User: The target is a beta-lactamase domain protein from Planctomycetota: MQLHCLGTVGYHPNAQRHTSCYFLPESGLLLDAGTGVFRLAPLIQTDSLDVLLSHAHLDHTCGLTFLLDVLFESPVKTCRIWGEKDKLDAVRKHLFNDLIFPASLNAEWMEIDSLDEFQIADTTITHRPQDHPGGSVAYRVEWPKQQKQLVYATDNTGDTSDEMAQWGHECDLLMQECYFRDSSAEWAKKTGHCWTSRVAEVAQRIHPKKLLVTHINPLELCDDPVDLDVIRNAVDCPVVLAEDEMMIEF

The starting minibinder, with 64 residues, is: SKKERRLAYLKGQFGQPYVSFSVFAHLAMKAVREGDEELAEAAVRLYAEKKGLTPEEVRARLRR

The two are predicted to dock like this:
């Protein structure tokens, strides 16, 4: 399975990174819709586009307005936006307000609140609540035919519970946010974000086959914004720092 | 075809509760820049129908 990183930073873009947006072209599945959505059109190869929203913060949703151009360039038969009801309502009421963006989005709005699991194309999807201001959702995406599993866990303080470890156990790809270094761990907790050694703990519990570290702090313009070796020394799997326009096979 | 899919997209988008003149003009001009005058004319007609105008009234507004 292929994952395309279209935006790998949180909060706001910087010179190197657009905000959270990851695409699985084989399934037509978009994980969040930050500023990275502007890169989406040439990757669309299915009759449907399905967007999974972790939550409604602007760095994960602002690119929904870019779908006007993306879907004009690469039209699909069906576009669906999946998320918690209160987040979907906030996006529809406040982002797609005619004083903010002067058109409605031609999409179906799919509430997940009452769904223990659901199907998108060739995938089965489940979700879990996370610790983040206003709440956020982690997604597990399963391809039963390929026997592949992806866990998307952004905008959280790191879930080391037995329930999370079992739910994500030995997934083929764990996508985990790392917004702060260990020196800012207290600030990370207060703001609903993760720090370097906490990411290592989460990965030690889940035992992913590959770890993608993402949702980078936009003020970190260096080659190693997260102290990546701290994580690599703690886990047995390959650890990849996400970069914009990177493709990950799993 | 891509042209048929783009026309279906325009029909769907202009069927939504709200589309401003500026968004219509943006899409019409995008079709023109890409050399698709037929699609640009379709956008004019769809917008005119939605607003209860003639295509000529819409074109006149575009030229302002």
């Amino acid at each position: 399975m292929q994952l395309h990183c279209l935006g790998t930073v949180g909060y706001h873009p910087n010179a190197q990174r657009h905000t959270s947006c990851y695409f699985l072209p084989e399934s037509g599945l978009l994980l969040d819709a930050g500023t990275g959505v502007f890169r989406l059109a040439p990757l669309i190869q299915t009759d449907s586009l399905d967007v999974l929203l972790s939550h409604a913060h602007l760095d994960h949703t602002c690119g929904l307005t870019f779908l006007l151009d993306v879907l004009f360039e690469s039209p699909v038969k069906t576009c669906r936006i999946w998320g918690e009801k209160d987040k979907l309502d906030a996006v529809r009421k406040h982002l797609f307000n005619d004083l903010i963006f002067p058109a409605s989005l031609n999409a179906e709005w799919m509430e997940i609140d009452s769904l223990d699991e659901f199907q998108i194309a060739d995938t089965t999807i489940t979700h879990r609540p996370q610790d983040h201001p206003g709440g956020s959702v982690a997604y597990r995406v399963e391809w039963p035919k390929q026997q592949k599993q992806l866990v998307y866990a952004t905008d959280n303080t790191g879930d080391t519970s037995d329930e999370m470890a079992q739910w994500g156990h030995e997934c083929d790809l764990l996508m985990q946010e790392c917004y702060f270094r260990d020196s800012s761990a207290e600030w990370a907790k207060k703001t609903g974000h993760c720090w370097t050694s906490r990411v290592a703990e989460v990965a030690q519990r889940i035992h992913p086959k590959k770890l993608l570290v993402t949702h980078i702090n936009p003020l970190e313009l260096c080659d190693d914004p997260v102290d990546l070796d701290v994580i690599r020394n703690a886990v047995d799997c390959p650890v990849v720092l996400a970069e914009d326009e990177m493709m990950i096979e799993f | 075809s891509k042209k048929e899919r783009r026309l279906a997209y325009l029909k769907g988008q202009f069927g939504q509760p709200y589309v401003s003149f500026s968004v219509f003009a943006h899409l019409a001009m995008k079709a023109v820049r890409e050399g698709d005058e037929e699609l640009a004319e379709a956008a004019v007609r769809l917008y005119a129908e939605k607003k209860g105008l003639t295509p000529e009234e819409v074109r006149a507004r575009l030229r302002r």

Where is the site?

Expert: It spans the target's helical residues from Leu67 to Glu73, nearby Pro75, and loop residues between Phe96 and Asn106. The starting binder, our first baseline, has no reliable placement, so its contacts are unknown. Every structure and outcome here is a computed prediction, not a laboratory measurement.

User: How would the binder edits Gln13Met/Gln16Asn, in helix 1 and the following loop, change engagement?

Expert: They weaken predicted engagement. The pose stays uncertain, leaving no contacts to explain why.

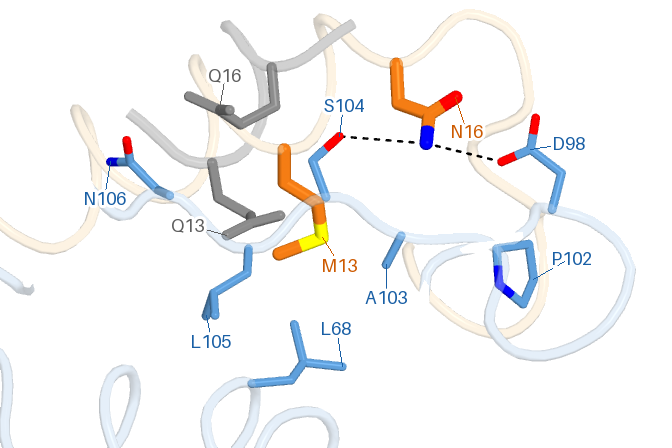
Gln13Met/Gln16Asn near target Leu68 and Asn106, with old side chains gray, new ones orange and target residues blue. The close-ups each come from a single predicted structure, whose polar contacts are dashed; the text counts only contacts that most of the models share.

User: Does Val23Thr/Leu39Ala, in helices 2 and 3, outperform the baseline?

Expert: No, it is predicted to underperform. Both edits reduce hydrophobicity, but neither residue can be reliably placed.

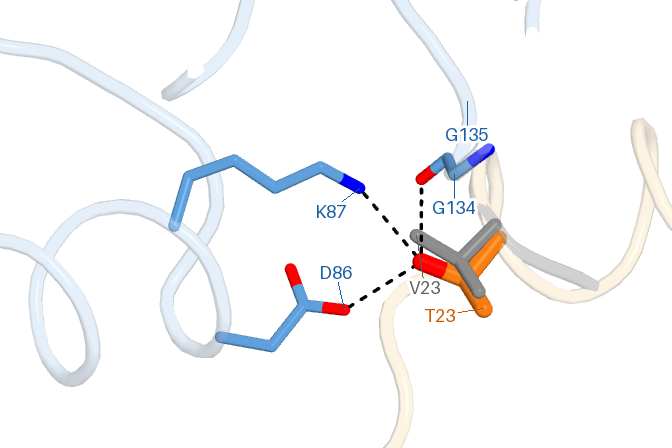
Val23Thr near target Asp86 and Lys87, with the old binder laid onto the new pose.

User: What would Arg5Leu/Gly12Ala, both in helix 1, do to the interaction?

Expert: They would likely weaken it. Although both new residues suit helices, no dependable pose emerges.

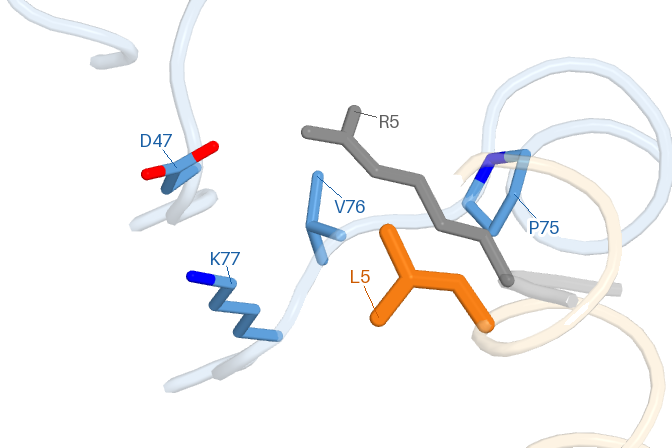
Arg5Leu near target Asp47, Pro75 and Lys77.

User: Summarise the consequence of Ser20Gly, in the loop.

Expert: Predicted binding is about unaltered, and placement remains unresolved. The baseline stays.

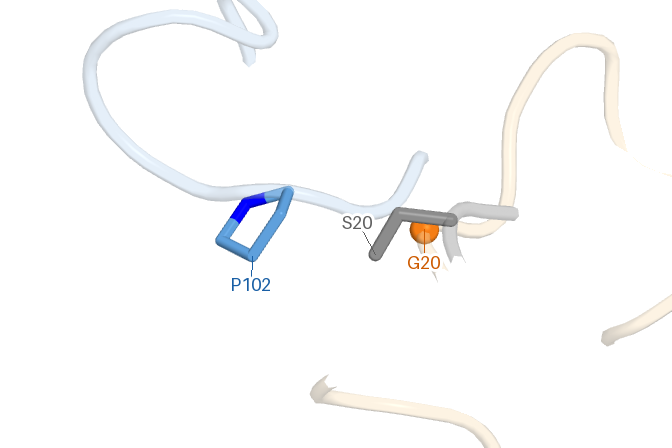
Ser20Gly near target Pro102.

User: How would Tyr18Arg/Val23Ala, in the loop and helix 2, change engagement?

Expert: Predicted engagement is about the same, so neither edit is kept. A pose does appear: Arg18 forms a salt bridge with target Asp98 and hydrogen bonds to the Phe96 and Ser104 backbones, while Ala23 grazes Leu68 and Ala103.

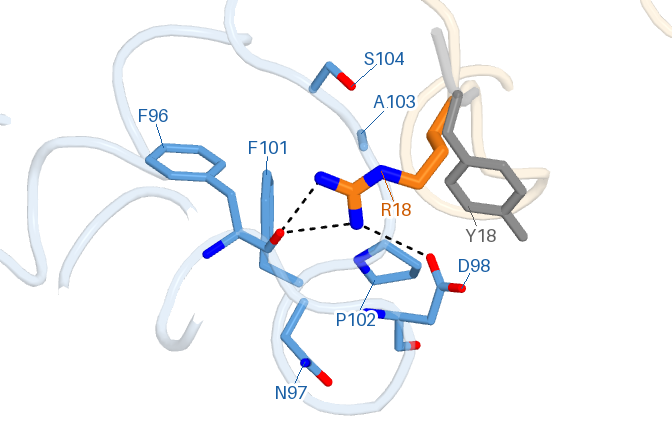
Tyr18Arg beside target Phe96, Asp98 and Ser104.

User: Does the helix 1 candidate Arg6Met/Gly12Gln beat the baseline?

Expert: No, its predicted binding is weaker, with no trustworthy pose to interpret.

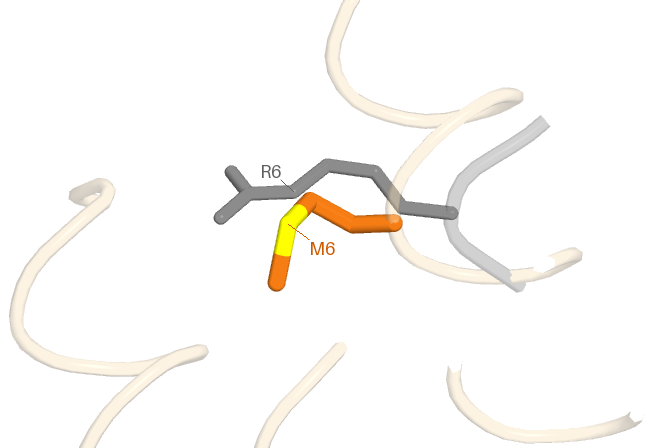
Arg6Met, with the old binder laid onto the new pose and no target residue close enough to draw.

User: How would Lys2Ile/Gln13His, in the same helix, affect the interaction?

Expert: They are expected to weaken it. Placement is again uncertain, and their effects cannot be separated.

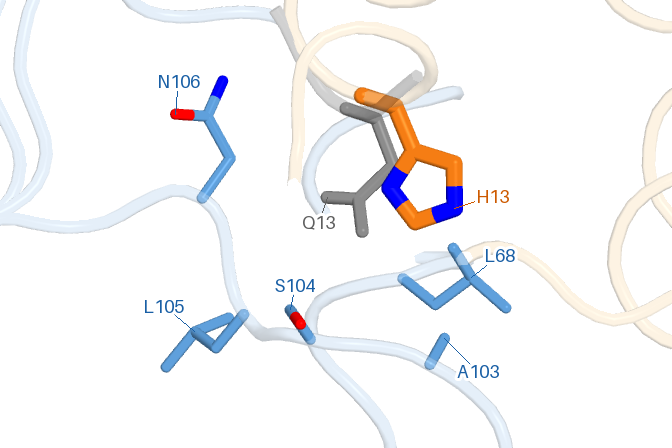
Gln13His near target Leu68 and Ala103 to Asn106.

User: Summarise Gly12Gln alone.

Expert: Reduced predicted binding, still without a settled pose. Every candidate replacing Gly12 has fallen behind, though only this one isolates the position.

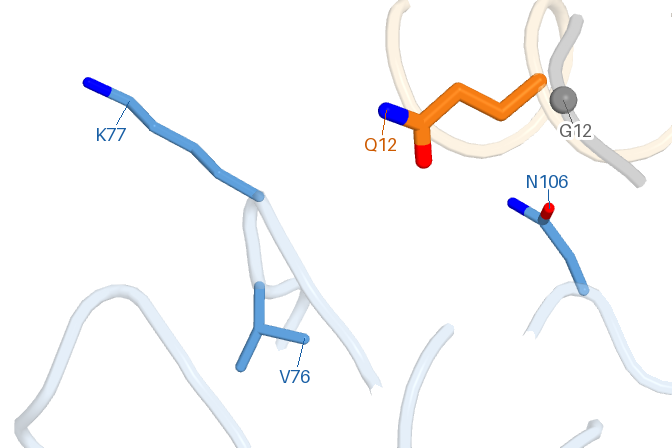
Gly12Gln near target Val76, Lys77 and Asn106.

User: How would Gln13Leu, in helix 1, change engagement?

Expert: It strengthens predicted engagement and becomes the baseline. The binder now has a credible pose, with Leu13 against target Leu68. A nonpolar side chain plausibly suits that neighbour. Methionine is nonpolar too, but it came with another edit, which clouds the comparison.

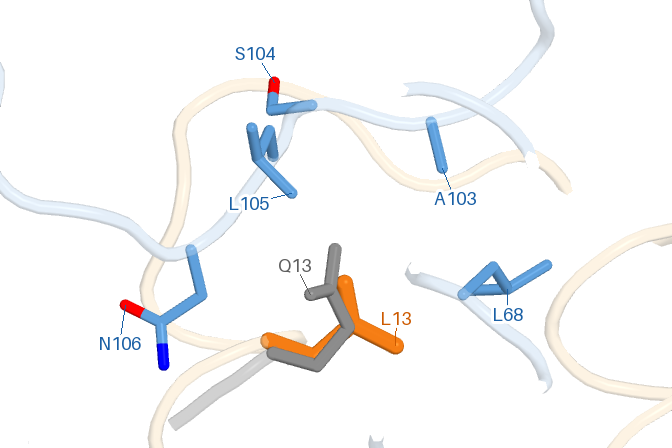
Gln13Leu beside target Leu68.

User: The binder's loop residue Pro17 only brushes target Ser104. Does Pro17Gly outperform the baseline?

Expert: Yes, in the prediction, so it is carried forward. Gly17 also just brushes Ser104, and binder Gln16 loses its contacts with Ser104 and Asn106. The contacts do not explain the gain; perhaps glycine lets the loop relax.

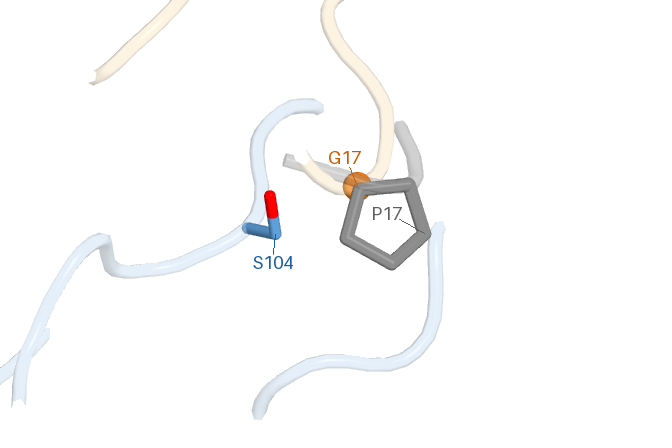
Pro17Gly near target Ser104.

User: Leu10, in helix 1, rests on target Phe72. Tyr18 lies along the target loop, hydrogen bonding to the backbone at Phe96, Asn97, Asp98, Phe101 and Ser104. What would Leu10Glu/Tyr18Lys do?

Expert: They would greatly weaken the predicted interaction, and the pose becomes unreliable. Putting a charge beside Phe72 and removing the tyrosine ring could each be costly.

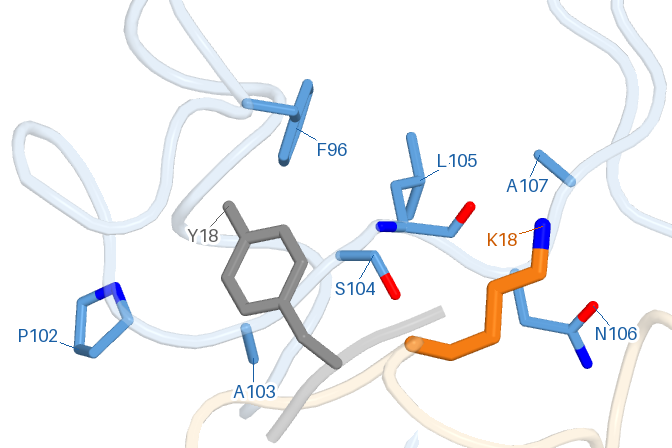
Tyr18Lys near target Phe96, Pro102 and Ser104, with the variant laid onto the earlier pose.

User: In helix 2, Val23 touches target Leu68, Pro102 and Ala103, while Lys30 touches Phe72 and pairs with Glu73. Summarise Val23Leu/Lys30Arg.

Expert: Reduced predicted binding. Leu23 trades Ala103 for Phe101, and Arg30 adds a salt bridge and hydrogen bond to Asp69. Binder Lys2 and Leu27 gain contacts too, but Tyr18 loses its hold on Phe96 and its hydrogen bond to Asn97. The extra bulk may displace that tyrosine.

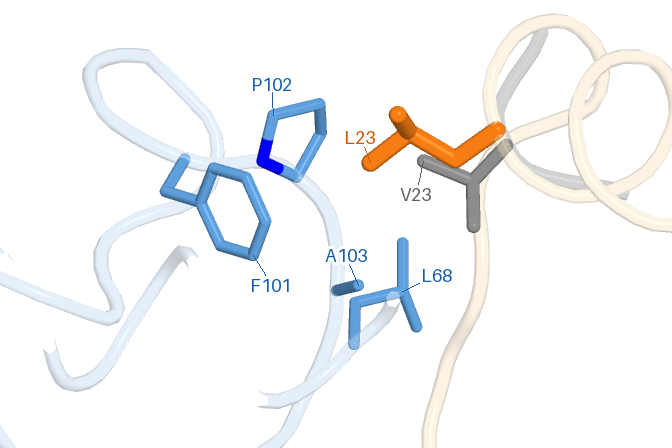
Val23Leu beside target Leu68, Phe101 and Pro102.

User: Besides its hydrogen bonds, Tyr18 presses against target Phe96, Asp98 and Pro102 to Ser104. How would Tyr18Arg alone change engagement?

Expert: It weakens predicted engagement. Arg18 gains a salt bridge with Asp98 but loses hydrogen bonds to the Asn97 and Asp98 backbones, along with packing against Phe96 and Pro102. Charge pairing apparently cannot replace tyrosine's fit. The earlier tie involved a second edit and a baseline without a settled pose.

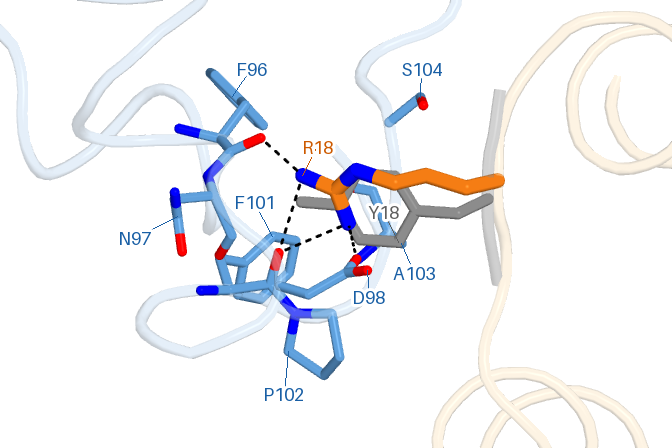
Tyr18Arg beside target Phe96, Asp98 and Pro102.

User: Val23 still meets target Leu68, Pro102 and Ala103, and Lys30 meets Phe72 and Glu73. Does Val23Ala/Lys30Leu outperform the baseline?

Expert: Yes, it is predicted to, and both edits are kept. Ala23 touches only Pro102, and Leu30 lies against Phe72 without the salt bridge. Binder Leu27 reaches Leu68, while Leu10, Leu13 and His26 lose packing against Phe72, Leu68 and Asp69, respectively. Helix 2 may sit better with less bulk and a nonpolar partner for Phe72, but neither edit is isolated.

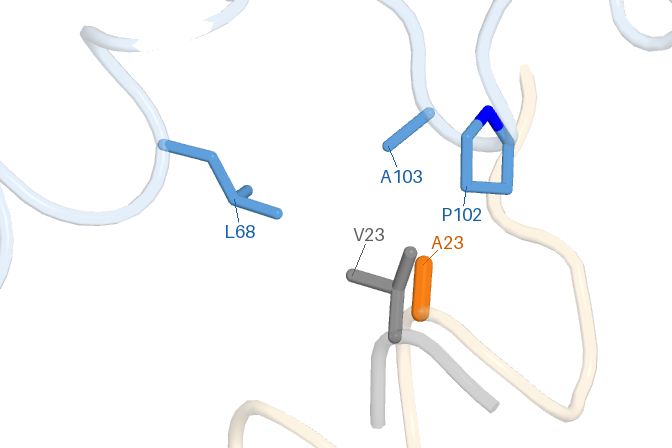
Val23Ala near target Leu68, Pro102 and Ala103.

User: Arg5 pairs with target Asp47 and hydrogen bonds to Pro75's backbone, but sits near the positive Lys77. Ser20 touches and hydrogen bonds to Pro102. How would Arg5Ala/Ser20Leu change the interaction?

Expert: They would strengthen the predicted interaction, giving a new baseline. Ala5 simply rests on Pro75, which binder Lys2 no longer touches. Leu20 keeps the backbone hydrogen bond to Pro102 and lies against both it and Asp98. Relieved repulsion, broader packing or both may account for the gain.

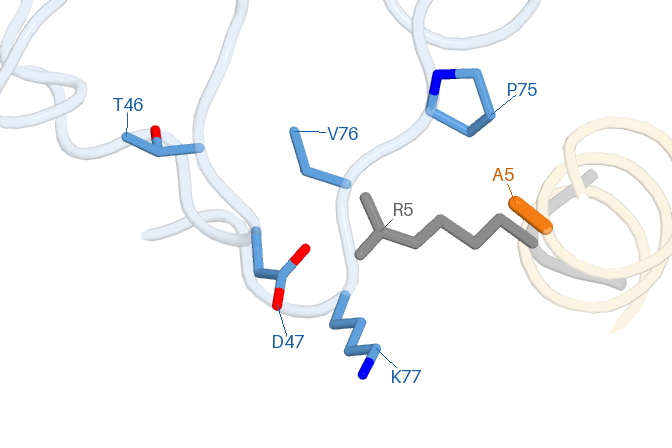
Arg5Ala near target Asp47, Pro75 and Lys77.

User: In helix 2, His26 hydrogen bonds to target Asp69, and Leu30 covers Phe72. Summarise His26Glu/Leu30Thr.

Expert: Sharply reduced predicted binding, with no dependable pose. Glutamate could repel Asp69, and threonine offers Phe72 less nonpolar surface.

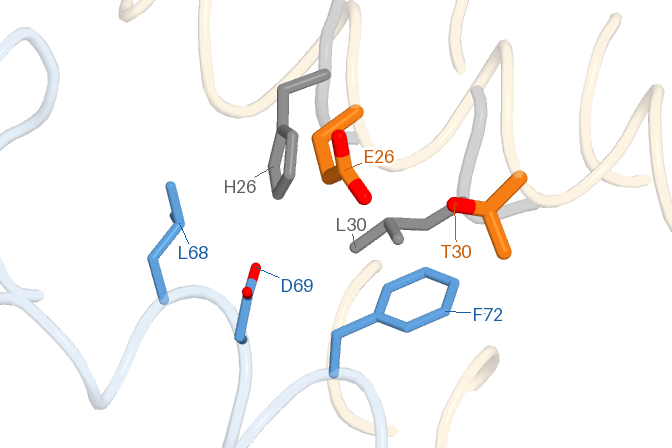
His26Glu/Leu30Thr near target Asp69 and Phe72, with the variant laid onto the earlier pose.

User: Tyr9, in helix 1, hydrogen bonds to target Leu68's backbone and leans on Leu71 and Phe72. Gln16 is back in contact with Asn106, hydrogen bonding to it. How would Tyr9Val/Gln16His change engagement?

Expert: They weaken predicted engagement greatly, and the placement is lost. Valine lacks tyrosine's reach and hydroxyl, though histidine may also fit Asn106 poorly.

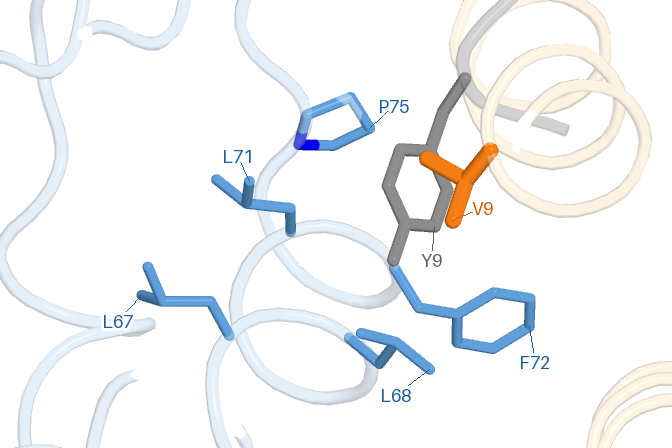
Tyr9Val near target Leu68, Leu71 and Phe72.

User: Which design is best overall?

Expert: The one carrying Arg5Ala/Gln13Leu/Pro17Gly/Ser20Leu/Val23Ala/Lys30Leu. It has a confidently modelled interface and is predicted to bind far better than the start.

Its sequence is: SKKEARLAYLKGLFGQGYVLFSAFAHLAMLAVREGDEELAEAAVRLYAEKKGLTPEEVRARLRR

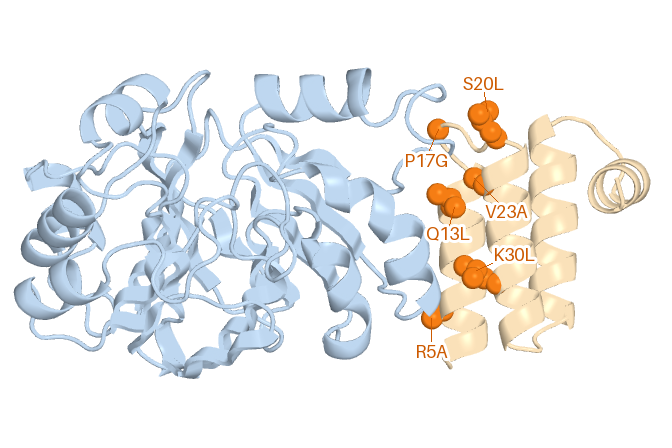
The final complex, with the target pale blue, the binder pale orange and side chains that differ from the start as orange spheres.

User: What does this target want from a binder?

Expert: The predictions favor covering two patches. On the target's loop, binder Tyr18 supplies a ring and backbone hydrogen bonds, supported by Leu20 and a small Ala23 at Pro102, and a polar Gln16 at Asn106.

On the target's helix, they favor aromatic and nonpolar partners: Tyr9, Leu30 and Leu39 around Phe72, and Leu27 on Leu68. At the rim, binder His26 hydrogen bonds to Asp69, Lys2 and Arg6 pair with Glu73, and Ala5 sits on Pro75. Leu13 and Gly17 each help as single edits, although neither is a notable contact in the final model.

The predictions argue against trading Tyr18 for a positive residue, even to gain a salt bridge. Less certainly, since the edits came in pairs, they discourage shrinking Tyr9, enlarging position 23, putting threonine at 30, or placing acids at 10 or 26.